# Design review: a minibinder against an ester cyclase

The target was an ester cyclase from Actinomycetes.

Target sequence: MSGQIDAVRRMIRAYNTGVTDDVAEYIHPEYLNPAALEHMDVRGPESFAMAVTWLRMTFSEEARLEEVRIEERGDWVRAHLVLYGRHVGDLVGMAPTGRVFSGEQIHLIRFVDGRIRDHRDWPDYQGTYRQLGSPWPEPSGWRA

Starting binder sequence: MEVEPHSREDLEELIEALKEVIIELVDKGSLEKVDREAMERLEEAMRPFPRTGRRIRATIEEGKDADEILDGLDRIYNRLLGALRQ

Predicted complex (target, then binder):
Amino acid sequence: MSGQIDAVRRMIRAYNTGVTDDVAEYIHPEYLNPAALEHMDVRGPESFAMAVTWLRMTFSEEARLEEVRIEERGDWVRAHLVLYGRHVGDLVGMAPTGRVFSGEQIHLIRFVDGRIRDHRDWPDYQGTYRQLGSPWPEPSGWRA
Amino acid sequence: MEVEPHSREDLEELIEALKEVIIELVDKGSLEKVDREAMERLEEAMRPFPRTGRRIRATIEEGKDADEILDGLDRIYNRLLGALRQ
């Protein structure tokens, strides 16, 4: 089994358990996911741990990323996952609905020096908001 | 924030069309292999956004490889998401 695929599975386990005390073993000091925490100037294992906390506070401690397929291409790993969650925290201005949902996610992960450095993910925002009873996030200024 | 004046629906359509192209680029590994219909939907969705559309086209045309194109498109995508959430 590839060490890169093992590292991605460790990353998934961190999301699923909230355990982040060993993340520096597989998360690069310069790790960045620009979508996970907008406008944050934080990198590395700390920023990854913050994303884990955010996911579990927003979608519950029972939130689960399930592996559909993980493929390795050189120093890249592509992961197709499904997120199962319950909407219990503020979701970018949407008050918690208490509703359960599931949504596919595509993750692209690049390794440098044997650790995850570049991480991009593309959640199914449209499908998730639909399941939560909102067609999209409420637009700023839209109210009036 | 530098997104052109737009309807909410136009912005949502652009975000989704761009996401489709990004996901296909990830899946296929090169822009040349991205589904023609996904590219066509992106062109249609860019029509109300002349400045953003120019940036997307420039990213595609000037990118030296799939990684550089992906990085540029993902940056634009996240900026558009920020505009939607404002």
């Amino acid at each position: 089994m590839s060490g890169q695929i093992d590292a991605v599975r460790r990353m998934i386990r961190a999301y699923n358990t909230g355990v982040t005390d060993d993340v520096a073993e597989y998360i690069h000091p310069e790790y960045l996911n620009p979508a996970a925490l907008e406008h944050m100037d934080v990198r590395g294992p700390e920023s990854f741990a913050m994303a884990v906390t955010w996911l579990r506070m927003t979608f519950s401690e029972e939130a689960r990323l399930e592996e559909v397929r993980i493929e390795e291409r050189g120093d890249w790993v592509r992961a197709h996952l499904v997120l199962y969650g319950r909407h219990v925290g503020d979701l970018v201005g949407m008050a918690p609905t208490g509703r359960v949902f599931s949504g596919e996610q595509i993750h692209l992960i690049r390794f440098v020096d044997g650790r995850i450095r570049d991480h991009r993910d593309w959640p199914d925002y449209q499908g998730t908001y639909r399941q939560l009873g909102s067609p999209w996030p409420e637009p700023s200024g839209w109210r009036a | 924030m530098e997104v052109e004046p737009h309807s909410r629906e136009d912005l949502e359509e652009l975000i989704e069309a761009l996401k489709e192209v990004i996901i296909e680029l990830v899946d296929k590994g090169s822009l040349e292999k991205v589904d023609r219909e996904a590219m066509e939907r992106l062109e249609e969705a860019m029509r109300p956004f002349p400045r953003t559309g120019r940036r997307i086209r420039a990213t595609i045309e000037e990118g030296k490889d799939a990684d550089e194109i992906l990085d540029g498109l993902d940056r634009i995508y996240n900026r558009l998401l920020g505009a939607l959430r404002q």

All structures and outcomes here were computed rather than measured.

## 1. Positions 26 and 27

By the model's reckoning, the variant with V to W at position 26 and D to N at position 27 was a weaker binder than the starting design, which remained the incumbent. In the binder's first helix, V26 had rested against target R78, L108 and W122, while D27 formed a salt bridge with that arginine. The variant could not be placed reliably, so crowding by tryptophan and loss of the charge were only possible explanations.

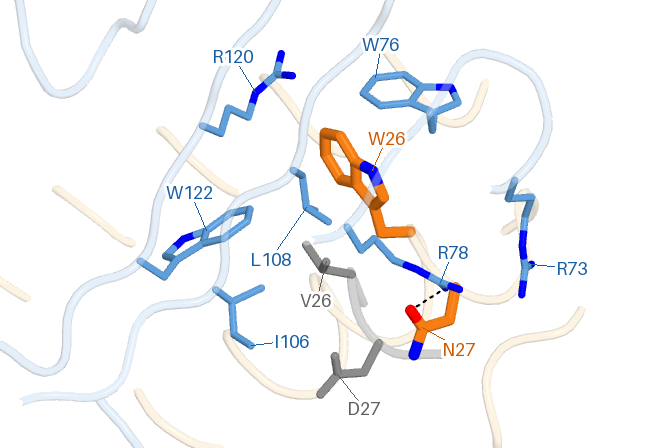
V to W at position 26 and D to N at position 27, with old side chains gray, new ones orange, and target residues, including R78, L108 and W122, blue. Only one of the repeated predictions is pictured each time, with dashes for its possible hydrogen bonds; the discussion ignores those that don't recur across predictions.

## 2. Positions 12 and 16

E to A at position 12 with E to H at position 16 was a predicted improvement, and both were carried forward. In helix 1, E12 had touched target W136 and E16 target Q126; their replacements met target P137 and P139, respectively. Binder E13 also gained contact with target P139 and hydrogen bonds to target S140. Shedding two charges may have suited this proline-rich loop, though neither substitution was tested alone.

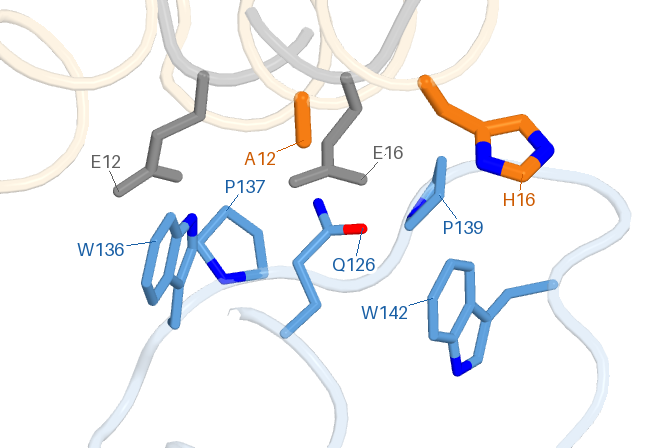
E to A at position 12 and E to H at position 16, with target Q126, W136, P137 and P139.

## 3. Positions 70 and 71

Engineered into the incumbent, L to F at position 70 and D to I at position 71 greatly loosened predicted binding. In helix 4, L70 had grazed target L108, and D71 had formed a salt bridge with target R120. No dependable pose emerged. Removing the arginine's acidic partner was a plausible cost, inseparable here from the added bulk of phenylalanine.

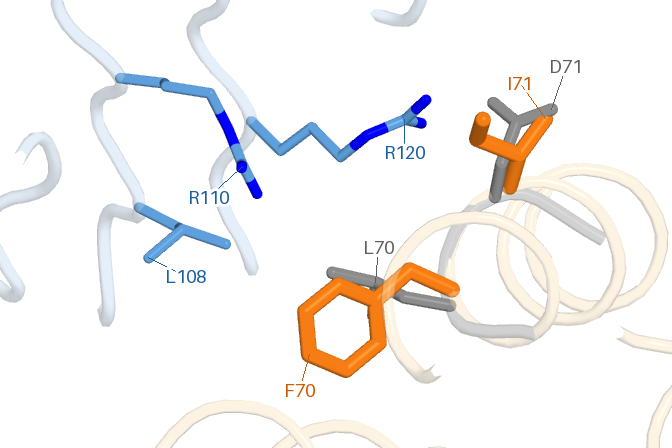
L to F at position 70 and D to I at position 71, overlaid on the earlier pose with target L108, R110 and R120.

## 4. Positions 9, 19, 67 and 74

Together, E to I at position 9, K to E at position 19, D to Q at position 67 and D to L at position 74 were expected to weaken binding sharply. E9 had only brushed target P137, but K19 had hydrogen-bonded to the backbone of target P123. D67 had paired with target R110, and D74 with target R120 while hydrogen-bonding to target W122. Disrupting several polar links at once probably hurt, although the variant's placement was too uncertain to tell.

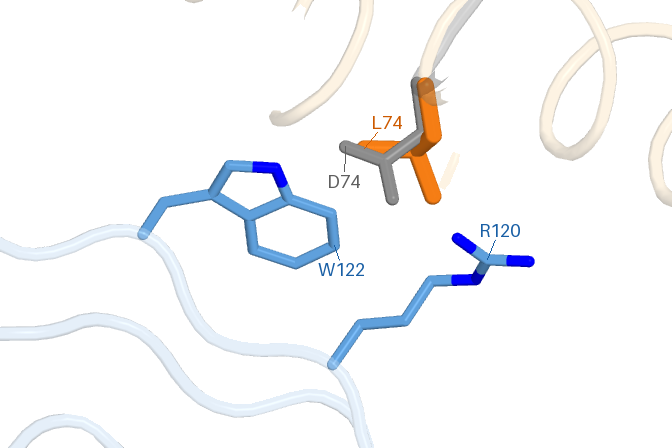
D to L at position 74, overlaid on the earlier pose with target R120 and W122.

## 5. Positions 9, 23, 67 and 71

The model rated the variant with E to G at position 9, I to K at position 23, and D to E at positions 67 and 71 a stronger binder than the incumbent. All four were kept.

G9 stayed peripheral, and K23 retained isoleucine's contact with target I106 but not W122. E67 preserved the salt bridge to target R110 and also lay against target W76, whereas E71 gave up the bridge to target R120. As the binder shifted, the backbones of V26 and D27 gained hydrogen bonds to target R78, and E13 left target S140. The benefit may have come from this reseating, and no single substitution could be credited.

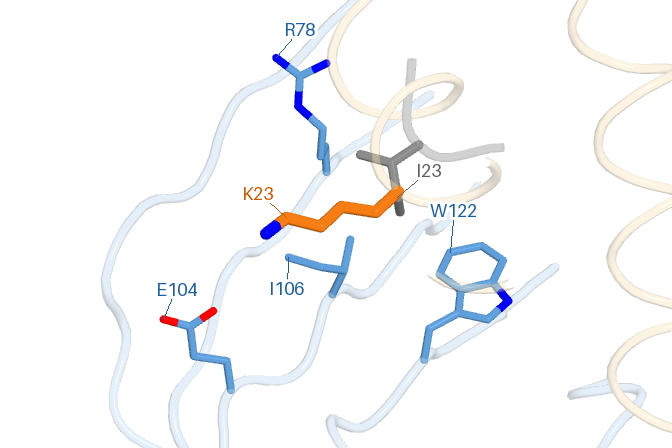
I to K at position 23, with target R78, E104, I106 and W122.

## 6. Position 84

L to I at position 84 was a large predicted impairment. Near the end of helix 4, leucine had contacted target V92 and W136; isoleucine met target W136 and P137 instead. Branching nearer the backbone may have suited the helix less well, but the modest contact change did not explain so large an effect.

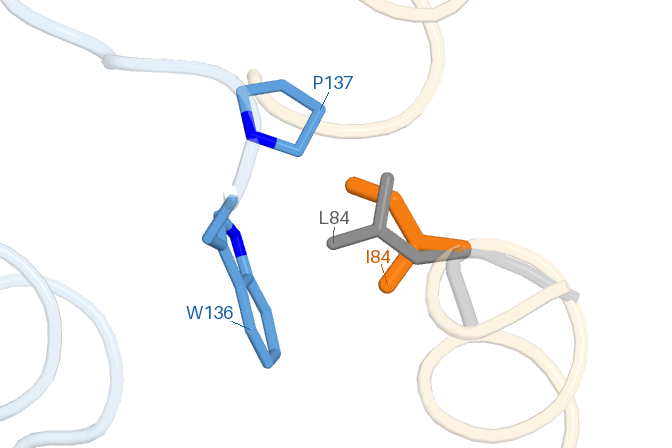
L to I at position 84, with the old binder overlaid on the new pose beside target W136 and P137.

## 7. Positions 8, 9, 19 and 74

Introduced together, R to D at position 8, G to E at position 9, K to D at position 19 and D to G at position 74 loosened modelled binding severely. R8 and, more faintly, G9 had touched target P137, while K19 lay against target W122. Glycine removed the side chain through which D74 had bonded to target R120 and W122, and the new acids might have been repelled by target E104 or E138. Without a trustworthy pose, the cause remained open.

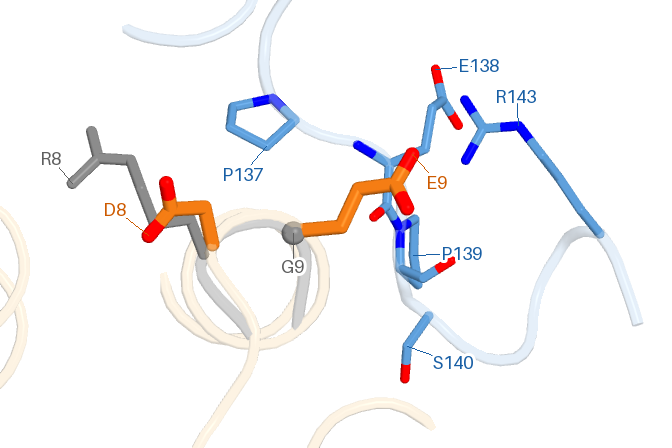
R to D at position 8 and G to E at position 9, overlaid on the earlier pose with target P137, E138 and P139.

## 8. Positions 15 and 23

I to Y at position 15 with K to F at position 23 was expected to weaken binding greatly. Y15 kept isoleucine's contact with target W136, and F23 reached target W122 as well as I106. Helix 4 also gained contacts, so the interface offered no clear explanation.

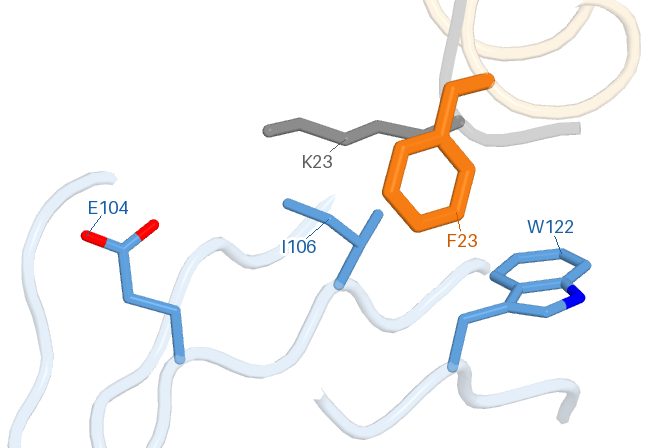
K to F at position 23, with target E104, I106 and W122.

## 9. Position 19

By the model's reckoning, K to F at position 19 made a far stronger binder, which became the incumbent. Lysine had rested on target W122 alone, whereas phenylalanine spanned target I106, W122, P123 and D124. A flat, nonpolar ring probably covered this largely hydrophobic patch better than a flexible, charged chain. Nearby, K23 gained packing against target H80 and E104, while V26 exchanged target L108 and W122 for I106.

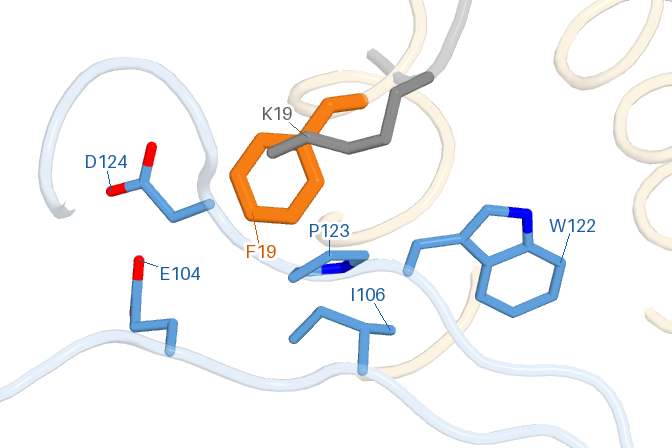
K to F at position 19, with target I106, W122, P123 and D124.

## 10. Positions 12, 19, 26 and 70

A to D at position 12, F to Y at position 19, V to F at position 26 and L to I at position 70 amounted to a large predicted impairment. D12 lost alanine's contact with target W136, and Y19 kept only target W122. F26 added target H107, while I70 retained leucine's partners. Added polarity at positions 12 and 19 may have disturbed nonpolar packing, but the four effects could not be separated.

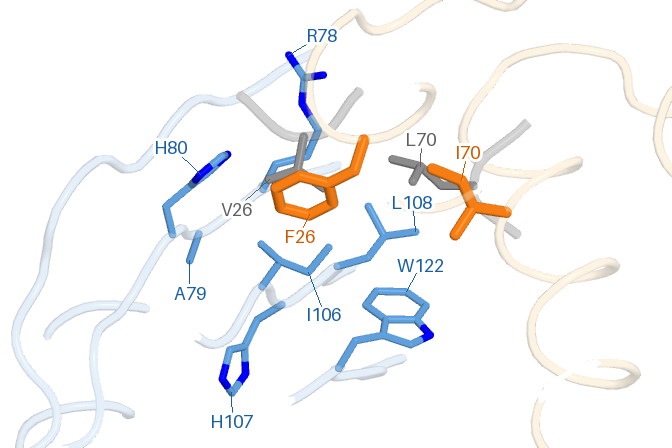
V to F at position 26 and L to I at position 70, with target R78, I106, H107, L108 and W122.

## 11. Positions 23 and 27

Built into the incumbent, K to Y at position 23 and D to L at position 27 greatly loosened computed binding. K23 had formed a salt bridge with target E104, and D27 another with target R69. In the shifted pose, Y23 hydrogen-bonded to target H80, which L27 scarcely reached. That bond apparently could not replace two charge pairs and the hydrogen bond D27 had made to the same histidine.

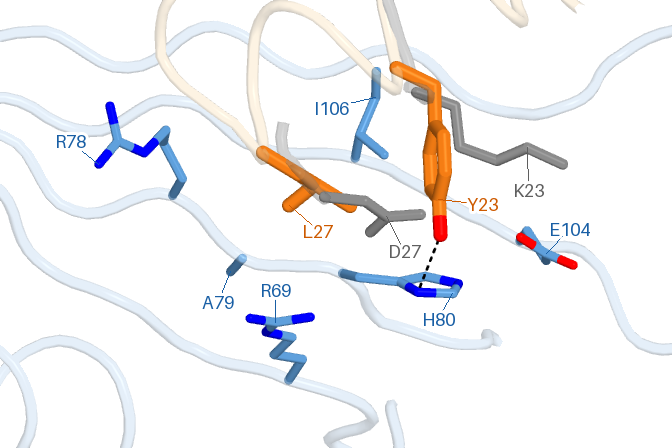
K to Y at position 23 and D to L at position 27, with target R69, H80, E104 and I106.

## 12. Position 23

K to T at position 23 was expected to weaken binding sharply. Threonine still touched target I106, but lysine's packing against target H80 and salt bridge to target E104 disappeared. F19 also lost target I106, and D27 lost target H80. This lone substitution suggested that lysine's reach and charge supported its neighbours' contacts as well as its own.

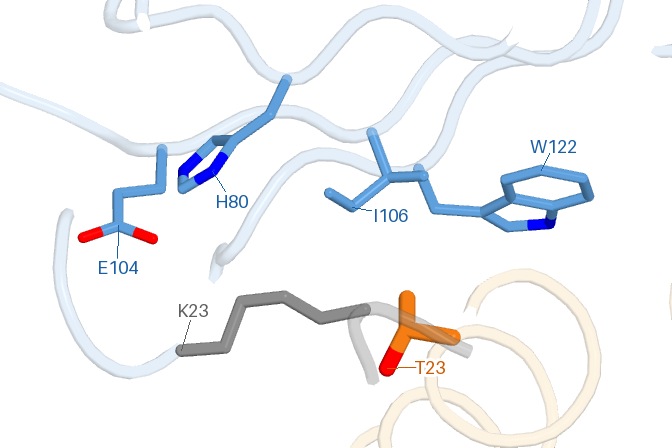
K to T at position 23, with target H80, E104 and I106.

## 13. Positions 19 and 84

The model judged the variant with F to L at position 19 and L to F at position 84 a much weaker binder than the incumbent. L19 reached only target W122, while F84 kept target W136 and P137. The binder moved, and K23 lost its bridge to target E104. Leucine may have been too small to replace the ring at position 19, though F84 could also have contributed.

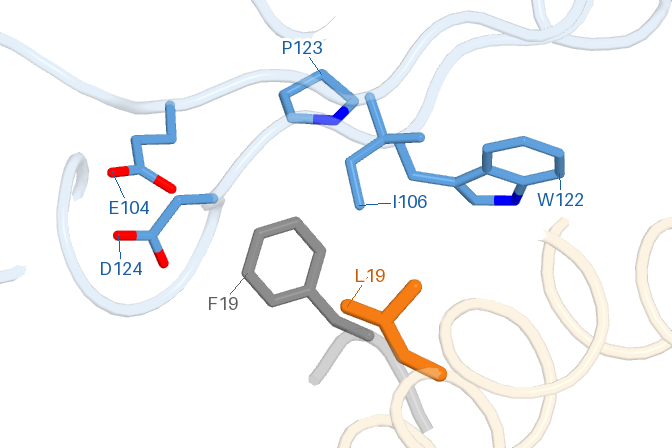
F to L at position 19, with target I106, W122, P123 and D124.

## 14. Position 29

G to W at position 29 was a major predicted impairment. This loop glycine had hardly met target R78, whereas tryptophan lay against target R73 and L108. The pose shifted, separating F19 from target I106 and costing K23 and D27 their packing against target H80. Accommodating the bulky ring seemingly displaced more valuable contacts.

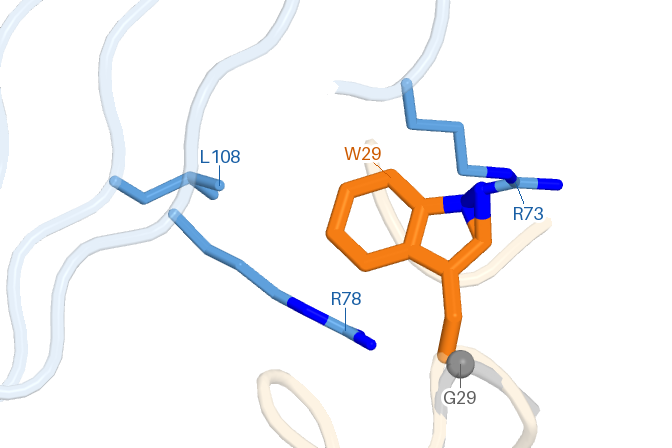
G to W at position 29, with the old binder overlaid on the new pose beside target R73, R78 and L108.

## 15. Position 19

Engineered into the incumbent, F to D at position 19 loosened predicted binding severely. Aspartate only skimmed target W122 and P123 and no longer reached target I106 or D124. In the altered pose, K23 also lost its bridge to target E104. A short acid probably left the hydrophobic patch uncovered while bringing negative charge near the target's own acids.

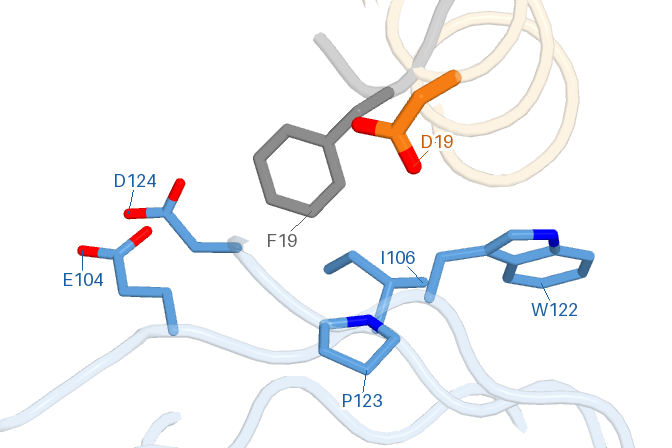
F to D at position 19, with target E104, I106, W122, P123 and D124.

## 16. Position 86

Q to K at position 86 was expected to leave binding about as it was, and the incumbent stayed. Neither side chain made a lasting target contact from the binder's C terminus, which likely explained the indifference to charge.

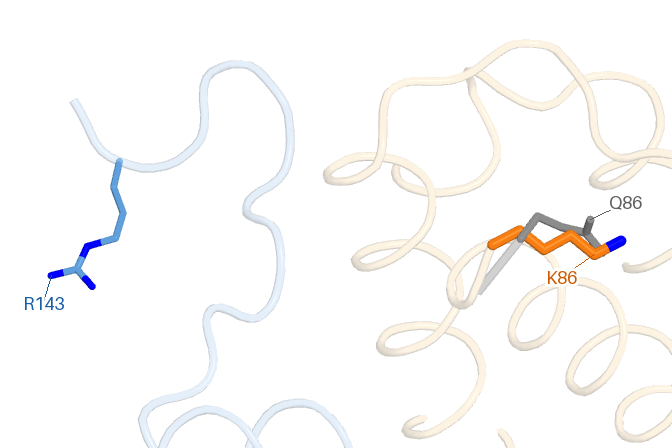
Q to K at position 86, with target R143.

## The resulting design

The best design was variant 9, predicted to bind far better than the start. It carried the substituted residues G9, A12, H16, F19, K23, E67 and E71.

Final binder sequence: MEVEPHSRGDLAELIHALFEVIKELVDKGSLEKVDREAMERLEEAMRPFPRTGRRIRATIEEGKDAEEILEGLDRIYNRLLGALRQ

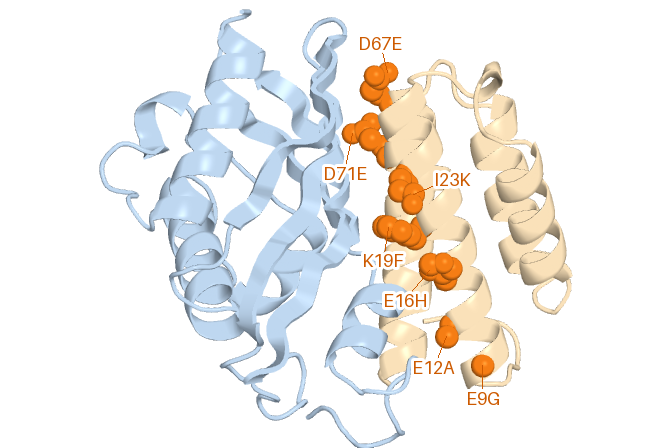
The final complex, with the target pale blue, the binder pale orange and side chains that differ from the start as orange spheres.

## What the predictions favored

On helix 1, the predictions most clearly favored phenylalanine at position 19, over target I106, W122 and P123, and a long, positive side chain at position 23, reaching target H80 and E104. Around these, the best design placed small A12 against target W136 and P137, H16 in a hydrogen bond with target Q126, compact V26 against target R78, and acidic D27 beside target R69 and H80.

On helix 4, they favored acids at positions 67, 71 and 74, facing target R73, R78 and R120, although that evidence came from combined substitutions. L70 covered target L108 and W122, and leucine was preferred to isoleucine at position 84, beside target W136.

The predictions argued against an acid at position 19, a short side chain at position 23, a bulky ring at position 29, and combinations that traded salt bridges for hydrophobic bulk.